Interviewer: The target is a carrier domain-containing protein from Acidithiobacillus ferrivorans.

Target sequence: MSIPEDLRTTVLTSVANFLGGNPAAIKPESNLEEDLQLDSTDIVDIFVDLEKKLKISLTGVKFADLKTVNGLIEAVAARMPELLA

Starting nanobody, numbered sequentially along its chain: QVQLQESGGGLEQPGGSLRLSCATSGVDDDNTYFGWYRQAPGKQRELVATFGNGRILIYADFVEGRFTISRDNAKNTVYLQMNGLRPEDTAVYYCHALVVDLPLDRLYNYWGQGTQVTVSS

Here is the predicted structure of the unmutated complex.
Amino acid sequence: MSIPEDLRTTVLTSVANFLGGNPAAIKPESNLEEDLQLDSTDIVDIFVDLEKKLKISLTGVKFADLKTVNGLIEAVAARMPELLA
Amino acid sequence: QVQLQESGGGLEQPGGSLRLSCATSGVDDDNTYFGWYRQAPGKQRELVATFGNGRILIYADFVEGRFTISRDNAKNTVYLQMNGLRPEDTAVYYCHALVVDLPLDRLYNYWGQGTQVTVSS
């Protein structure tokens, strides 16, 4: 099942807004800590932002699964019960 | 406004227990995520646990079921129960509050002063 482009864009925008940059410049394979220099506080901030804006629960996501932008996108997508509504 | 005061740090032996407390004020639990972070000498500050919306959101992998974050609404206090302490847990532990302001599309981070936990080797 493919991840909707709108969801990918929403997640990328949230990361980019945090960095003060352009979402189009963020590569899906980018490592959140090594490539984007986001520490664990920053990652929790992004996570909470997405939880509140998308009205989903990200409870139970393991921090080890959030190493890359794609990992974050996949974690969010798994918790969006109506991705194609 | 938002204030965070930690207490409960100290010296323990391996396998011992400590309970850290963080008195909170100026927060609305509906819009606030609480957390504990730690910073060991020569290392970057790292997440220990996050609590929000009445439940545990994240534990760091190194916790391995040994620590429990909780909040007592009546006392406006966040706790970190630390069991099975190891020398590697030696660090300054910081209370953290993340306040979500959806109308302004902003997140505000607040930190306590930190409390030292030392586990003898």
């Amino acid at each position: 099942m493919s991840i909707p482009e709108d969801l990918r864009t929403t997640v990328l925008t949230s990361v980019a807004n945090f960095l003060g940059g352009n979402p189009a410049a963020i590569k899906p394979e980018s490592n959140l800590e090594e490539d984007l220099q986001l520490d664990s506080t920053d990652i929790v901030d992004i996570f909470v932002d997405l939880e509140k804006k998308l009205k989903i629960s990200l409870t139970g996501v393991k921090f080890a699964d959030l190493k890359t932008v794609n990992g974050l996108i996949e974690a969010v997508a798994a918790r969006m019960p109506e991705l194609l509504a | 406004q938002v204030q965070l005061q930690e207490s409960g740090g100290g010296l323990e032996q391996p396998g011992g227990s400590l309970r850290l407390s963080c008195a909170t004020s100026g927060v609305d639990d509906d819009n606030t995520y609480f957390g504990w972070y730690r910073q060991a000498p020569g290392k970057q500050r790292e997440l220990v646990a996050t609590f929000g919306n009445g439940r545990i959101l994240i534990y760091a992998d190194f916790v391995e079921g040994r620590f429990t974050i909780s909040r007592d609404n009546a006392k406006n206090t966040v706790y970190l129960q630390m069991n099975g302490l190891r020398p590697e847990d030696t660090a300054v532990y910081y209370c953290h509050a993340l306040v979500v302001d959806l109308p302004l599309d902003r997140l505000y981070n607040y930190w306590g002063q930190g409390t030292q936990v030392t586990v003898s080797s």

Designer: All structures here are predicted, and the outcomes are computed from them rather than measured.

Interviewer: What do the binder edits Arg55→Glu, Leu98→Ile and Leu102→Glu do?

Designer: They are predicted to stabilize the complex greatly, so this design becomes the incumbent. In CDR3, Glu102 forms a salt bridge with target Lys52, where leucine offered only packing, and Ile98 keeps its predecessor's contacts. In CDR2, Glu55 retains target Thr59 but releases Ser57, while binder Ile56 and Tyr59 gain backbone hydrogen bonds to target Gly60 and Val61. The charge pairing plausibly helps, though no edit is isolated.

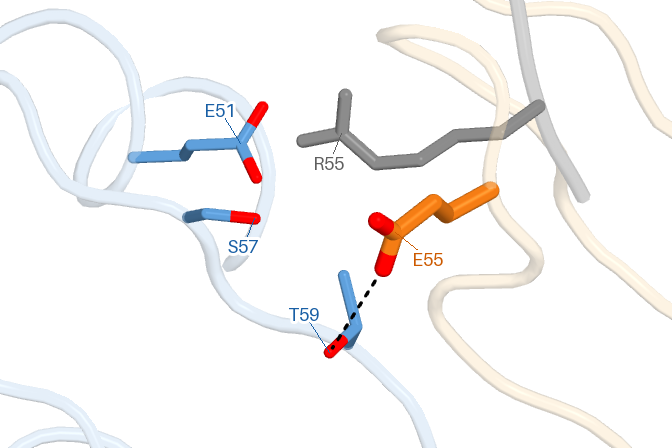
Arg55→Glu, with the old side chain gray, the new one orange, and target Glu51, Ser57 and Thr59 blue. The close-ups each come from a single predicted structure, whose polar contacts are dashed; the discussion ignores those that don't recur across predictions.

Interviewer: What about Leu57→Asn in CDR2?

Designer: This is predicted to destabilize the complex, and the incumbent stays. Asparagine makes a hydrogen bond to target Thr59, but binder residues 56, 57 and 59 lose backbone bonds to the target's Gly60–Val61 stretch. The new polar contact seems a poor substitute for that pairing.

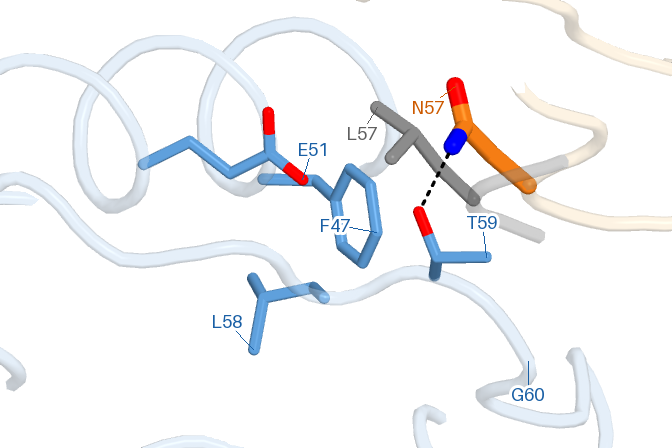
Leu57→Asn beside target Phe47, Thr59 and Gly60.

Interviewer: And Ile56→Leu, next door?

Designer: It is predicted to stabilize the complex and is carried forward. The backbone bond to target Gly60 persists. Framework Glu64 gains a salt bridge with target Lys62, while binder Asn53 loses a hydrogen bond to target Glu51. Position 56's own contacts do not explain the gain.

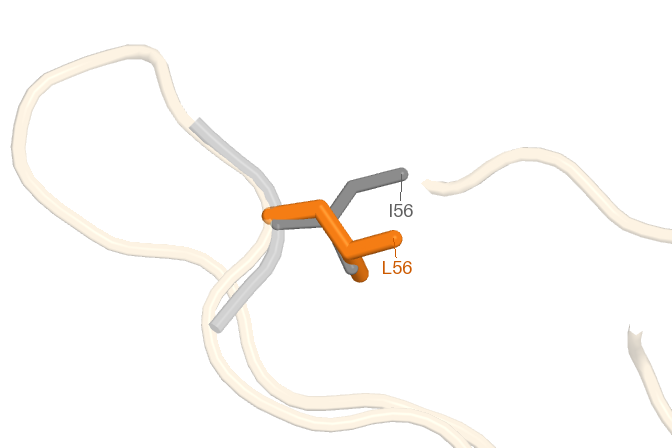
Ile56→Leu, with no target residue near enough to draw.

Interviewer: How do Asp30→Ile, Glu55→Arg and Glu102→Ile fare?

Designer: Strong destabilization is predicted. Ile102 cannot keep the salt bridge to target Lys52, and Ile30 in CDR1 finds no lasting partner. Arg55 bonds to target Ser57 and Thr59, yet binder Leu56 loses its backbone bond and Tyr33 loses packing against target Glu51 and Lys52. Any of these losses could contribute.

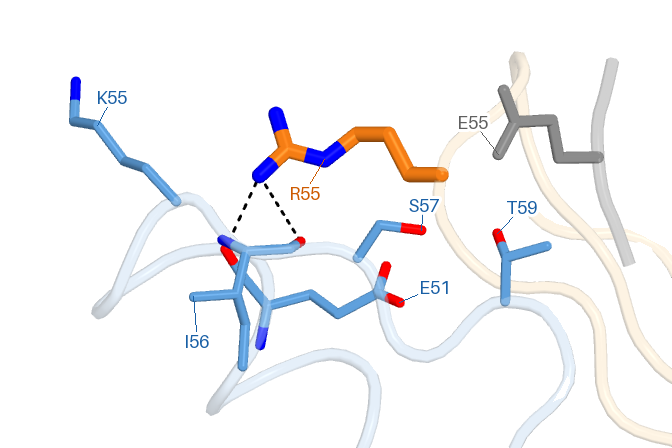
Glu55→Arg near target Glu51, Ser57 and Thr59, with the old binder superimposed on the new pose.

Interviewer: What comes of Leu56→Ile, Ile98→Leu and Leu107→Trp?

Designer: They are predicted to destabilize the complex severely. The design restores two starting residues and enlarges a CDR3 side chain that lay against target Asp45 and Val48. No reliable bound arrangement emerges, so contacts cannot identify the cause.

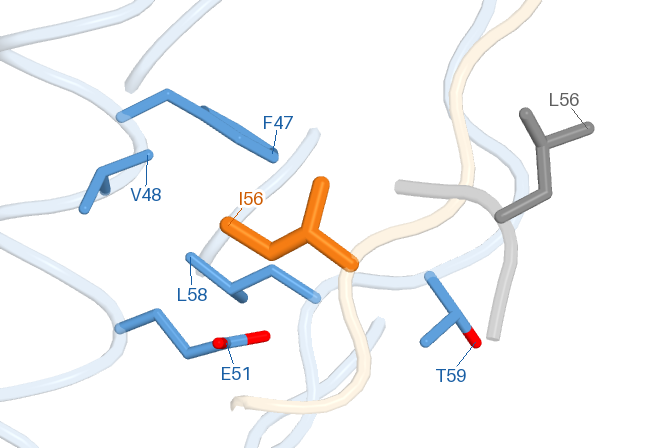
Leu56→Ile near target Phe47, Glu51 and Thr59, with the variant superimposed on the earlier pose.

Interviewer: Suppose the only edit is Ile58→Tyr.

Designer: The prediction is a much less stable complex. In the incumbent, this CDR2 isoleucine rests on a hydrophobic patch of target Val44, Phe47, Phe63 and Leu66. Tyrosine's large, hydroxyl-tipped ring may not fit there, although the binder's placement is too uncertain to confirm that.

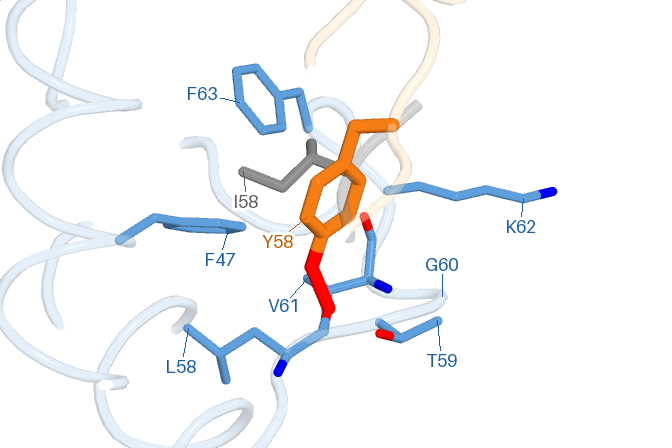
Ile58→Tyr among target Phe47, Val61 and Phe63.

Interviewer: What happens with Gly52→Arg, Ile58→Leu and Asn109→Asp?

Designer: Together they are predicted to stabilize the complex, giving a new incumbent. Where glycine had no steady partner, Arg52 in CDR2 forms a salt bridge with target Glu51 and a hydrogen bond with Ser57. Leu58 stays on the hydrophobic patch, exchanging target Phe63 for Val61. Asp109 in CDR3 replaces a hydrogen bond to target Asp45 with a like-charge approach, a possible cost that the other edits may outweigh.

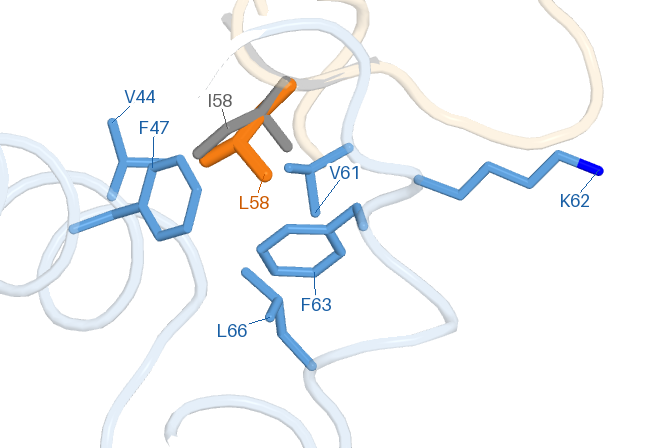
Ile58→Leu among target Val44, Phe47, Val61 and Leu66.

Interviewer: How about Thr50→Val, Leu57→Ile and Leu107→Phe?

Designer: This design is predicted to destabilize the complex. Val50 still meets target Val44, and Ile57 adds packing while keeping its backbone bonds. However, Phe107 leaves target Asp45, and binder Asp105 loses its salt bridge to target Lys53. The added packing apparently does not compensate.

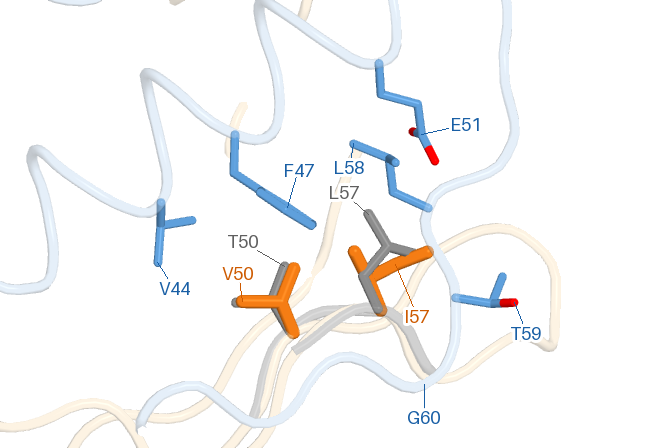
Leu57→Ile and Thr50→Val with target Val44, Phe47 and Thr59.

Interviewer: And Arg52→Phe, Leu58→Ile and Glu102→Asp?

Designer: Predicted stability falls. Phe52 cannot reproduce arginine's polar bonds to target Glu51 and Ser57, and Ile58 trades target Val61 back for Phe63. Asp102 keeps the negative charge but only grazes target Lys52, suggesting that glutamate's extra reach matters. Binder Asp105 also loses its salt bridge.

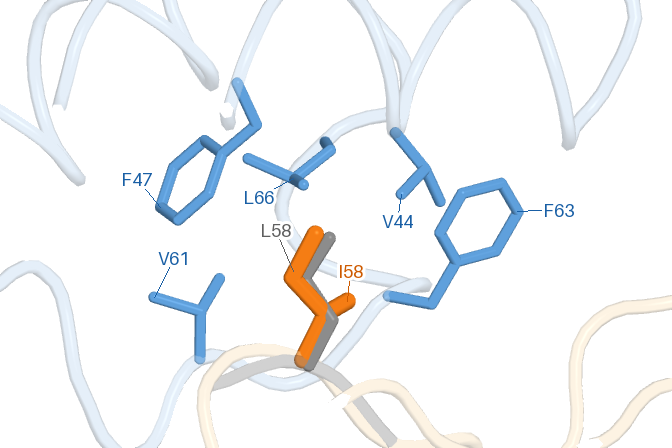
Leu58→Ile beside target Phe47, Val61 and Phe63.

Interviewer: What follows from Tyr33→Ser, Leu107→Glu and Asp109→Arg?

Designer: They are predicted to destabilize the complex sharply. Arg109 does pair with target Asp45. But the small Ser33 in CDR1 gives up tyrosine's broad packing on target Val48, Glu51 and Lys52, and Glu107 brings negative charge near target Asp49. Binder Glu102 and Asp105 both lose their salt bridges too.

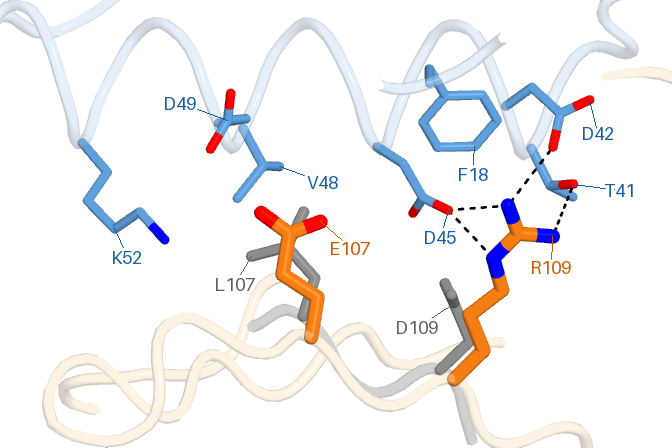
Leu107→Glu and Asp109→Arg facing target Asp45, Val48 and Asp49.

Interviewer: Consider Glu55→Asp, Ile98→Gln and Asp105→Trp.

Designer: Destabilization is predicted here. Gln98 adds a hydrogen bond to target Asp45 while staying against Val48, but the shorter Asp55 hardly reaches target Thr59. Trp105 removes a like charge near target Asp49, yet replaces the salt bridge to Lys53 with packing alone. Those losses may exceed the gains.

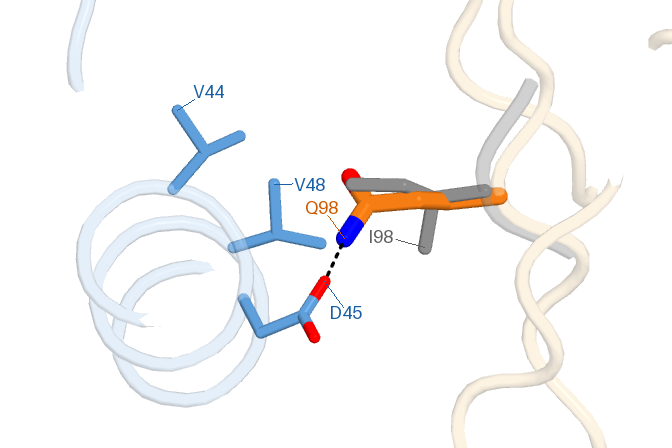
Ile98→Gln beside target Val44, Asp45 and Val48.

Interviewer: What does Leu57→Asn do on the present incumbent?

Designer: It is predicted to destabilize the complex greatly. Asn57 has no lasting contact, and the backbone bonds from binder positions 56 and 57 disappear. Arg52 also loses its hydrogen bond to target Ser57. Leucine's side chain may therefore help hold the CDR2 backbone in position for pairing.

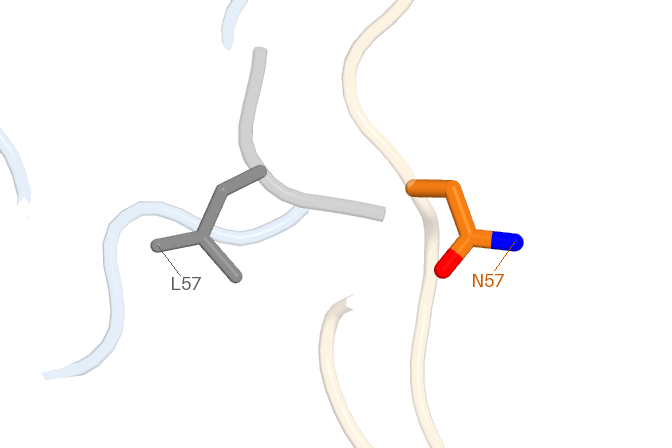
Leu57→Asn, with the old binder superimposed on the new pose and no target residue near enough to draw.

Interviewer: What is the effect of Arg52→Ile, Leu56→Ile and Ile98→Met?

Designer: A steep drop in the stability of the complex is predicted. Ile52 lacks the charged group that engaged target Glu51 and Ser57. The other edits alter binder Leu56, whose backbone bonded to target Gly60, and binder Ile98, which rested on target Val48. The binder cannot be placed reliably, so there are no new contacts to show which change matters.

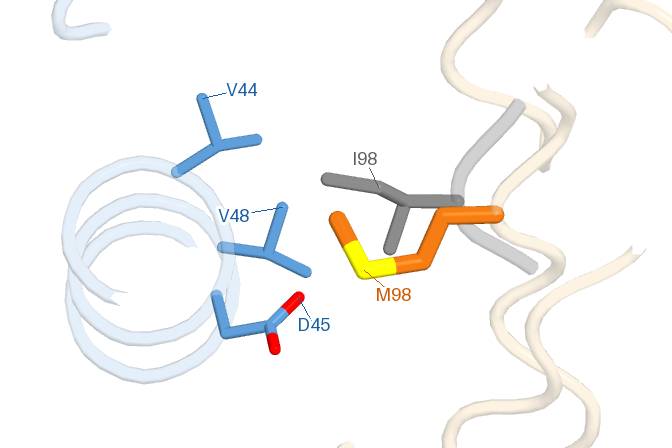
Ile98→Met beside target Val44, Asp45 and Val48.

Interviewer: And Leu56→Asn alone?

Designer: The modelled complex is far less stable. Asn56 merely brushes target Thr59 and loses the bond to Gly60. Binder Leu57 loses its backbone bonds as well, and binder Leu58 leaves target Val44. A side-chain change here seems to disturb the neighbouring stretch of CDR2.

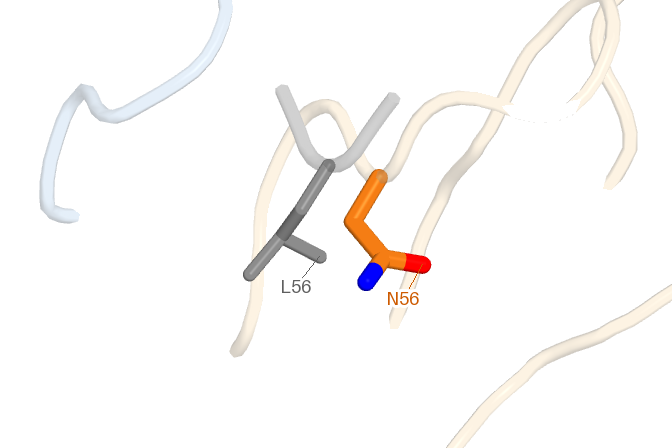
Leu56→Asn, with no target residue within drawing distance.

Interviewer: What if Leu56→Asn comes with Tyr33→Phe and Leu107→Arg?

Designer: That combination is predicted to destabilize the complex strongly. Arg107 gains a salt bridge to target Asp49 but gives up leucine's packing. Phe33, lacking the hydroxyl, loses the hydrogen bond to target Glu51 and retains only Val48. Since Asn56 alone carries a large predicted penalty, the other two edits cannot be judged separately.

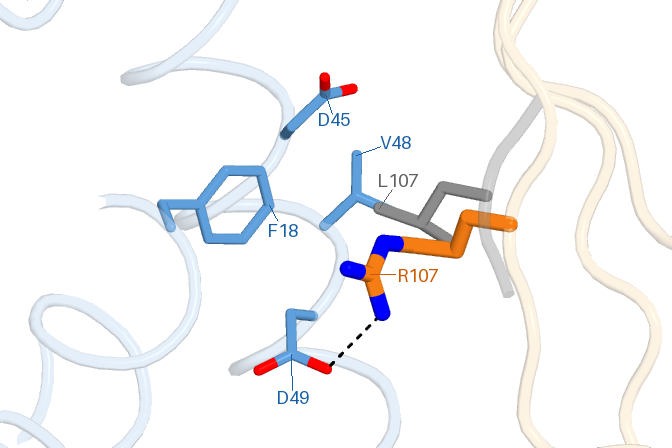
Leu107→Arg near target Asp45, Val48 and Asp49.

Interviewer: Where do Tyr33→Ser, Leu58→Glu and Tyr59→Phe lead?

Designer: To a large predicted destabilization. The binder sits differently, and none of the three new residues holds a steady contact. Placing charged Glu58 on a hydrophobic patch is plausibly costly, but both tyrosines also supplied packing and hydrogen bonds, so the cause stays open.

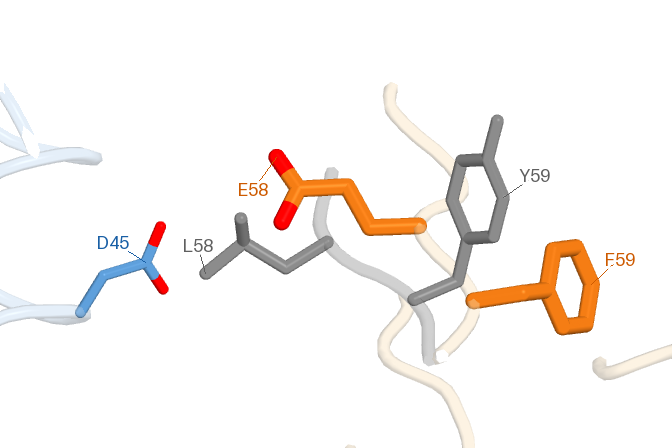
Leu58→Glu and Tyr59→Phe with target Asp45, the old binder superimposed on the new pose.

Interviewer: What about Asp30→His, Tyr59→Gly and Leu107→Trp?

Designer: These are predicted to destabilize the complex heavily. His30 stays off the interface, and Trp107 swaps target Asp45 for Lys52. Tyr59 lay along target Gly60 to Lys62, with backbone bonds to Val61 and Phe63, whereas glycine just skims Phe63. Its flexibility may loosen CDR2, since binder Leu56 and Leu57 also release target Gly60.

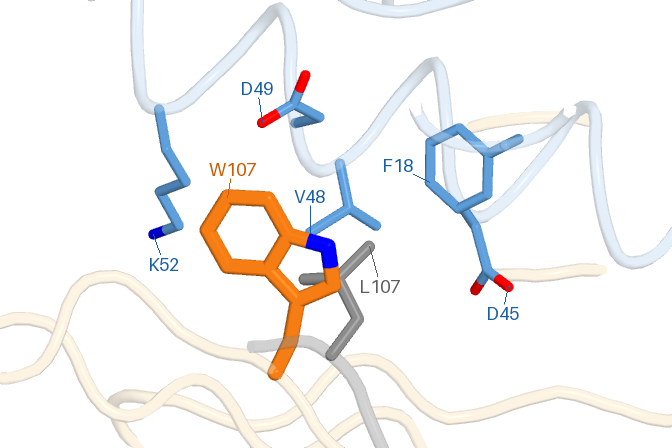
Leu107→Trp beside target Val48, Asp49 and Lys52.

Interviewer: How does the design with Tyr33→Met, Arg52→Leu and Glu55→Phe compare?

Designer: It falls far below the incumbent in predicted stability. The edits remove the hydroxyl and positive charge that engaged target Glu51, and enlarge the residue that met target Thr59. Losing those polar partners may matter, but there is no dependable bound structure to inspect.

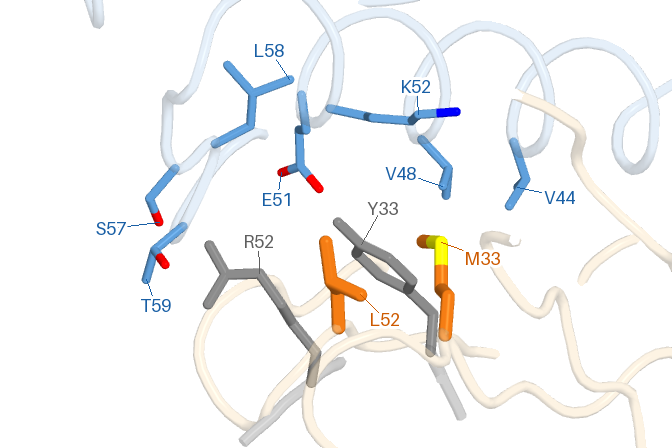
Tyr33→Met and Arg52→Leu near target Val48, Glu51 and Ser57.

Interviewer: And Leu58→Phe by itself?

Designer: It is predicted to destabilize the complex greatly. The ring reaches target Lys62 and Phe63 but leaves Val44, as does binder Thr50. Binder Leu56 and Leu57 lose their backbone bonds to target Gly60. Taken with the tyrosine result, this suggests an aromatic ring is too bulky to sit here while CDR2 stays paired.

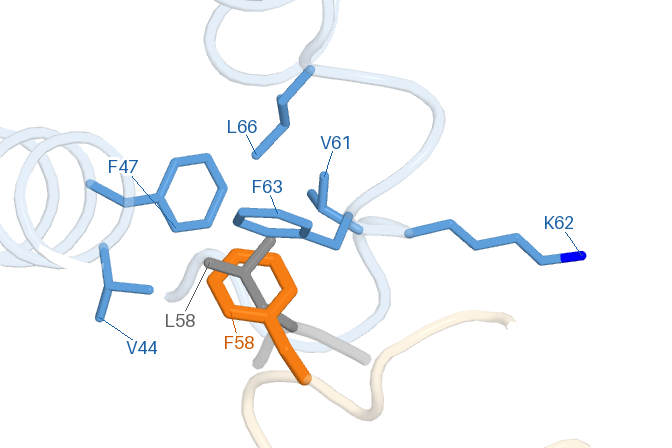
Leu58→Phe among target Val44, Phe47, Lys62 and Phe63.

Interviewer: Which design is best overall?

Designer: The incumbent carrying Gly52→Arg, Arg55→Glu, Ile56→Leu, Ile58→Leu, Leu98→Ile, Leu102→Glu and Asn109→Asp. It is predicted to form a far more stable complex than the starting nanobody, with a confidently modelled interface.

Its sequence: QVQLQESGGGLEQPGGSLRLSCATSGVDDDNTYFGWYRQAPGKQRELVATFRNGELLLYADFVEGRFTISRDNAKNTVYLQMNGLRPEDTAVYYCHAIVVDEPLDRLYDYWGQGTQVTVSS

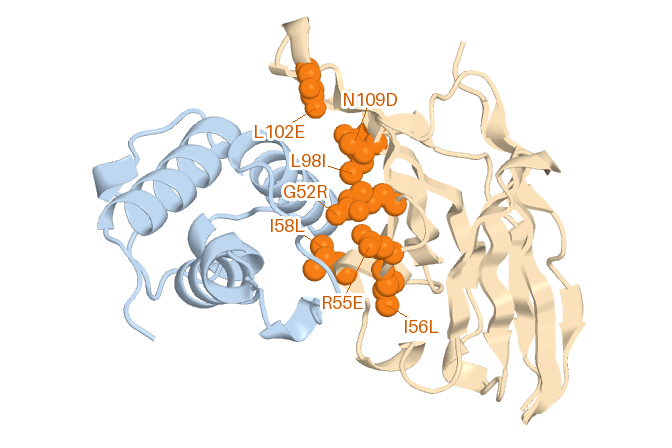
The final complex, with the target pale blue, the binder pale orange and the changed side chains as orange spheres.

Interviewer: What does this target want from a binder?

Designer: The predictions favor a CDR2 backbone paired with the target loop around Gly60 and Val61, supported by binder Leu56, Leu57 and Tyr59. Binder position 58 suits a medium aliphatic side chain, leucine in the best design, against target Val44, Phe47 and Leu66.

Along the target's helix, they favor binder Tyr33 for packing and hydrogen bonding, with Ile98 and Leu107 covering target Val48. Framework Tyr37, Leu47 and Trp111 add packing, though no edit probes them. Complementary charges surround this core: binder Arg52 with target Glu51, binder Glu102 with target Lys52, binder Asp105 with target Lys53, and binder Glu64 with target Lys62. None of these pairs is tested in isolation.

The clearest things to avoid, from single edits, are asparagine at binder position 56 or 57 and an aromatic ring at 58. More generally, the predictions favor keeping the backbone pairing over adding contacts at its expense.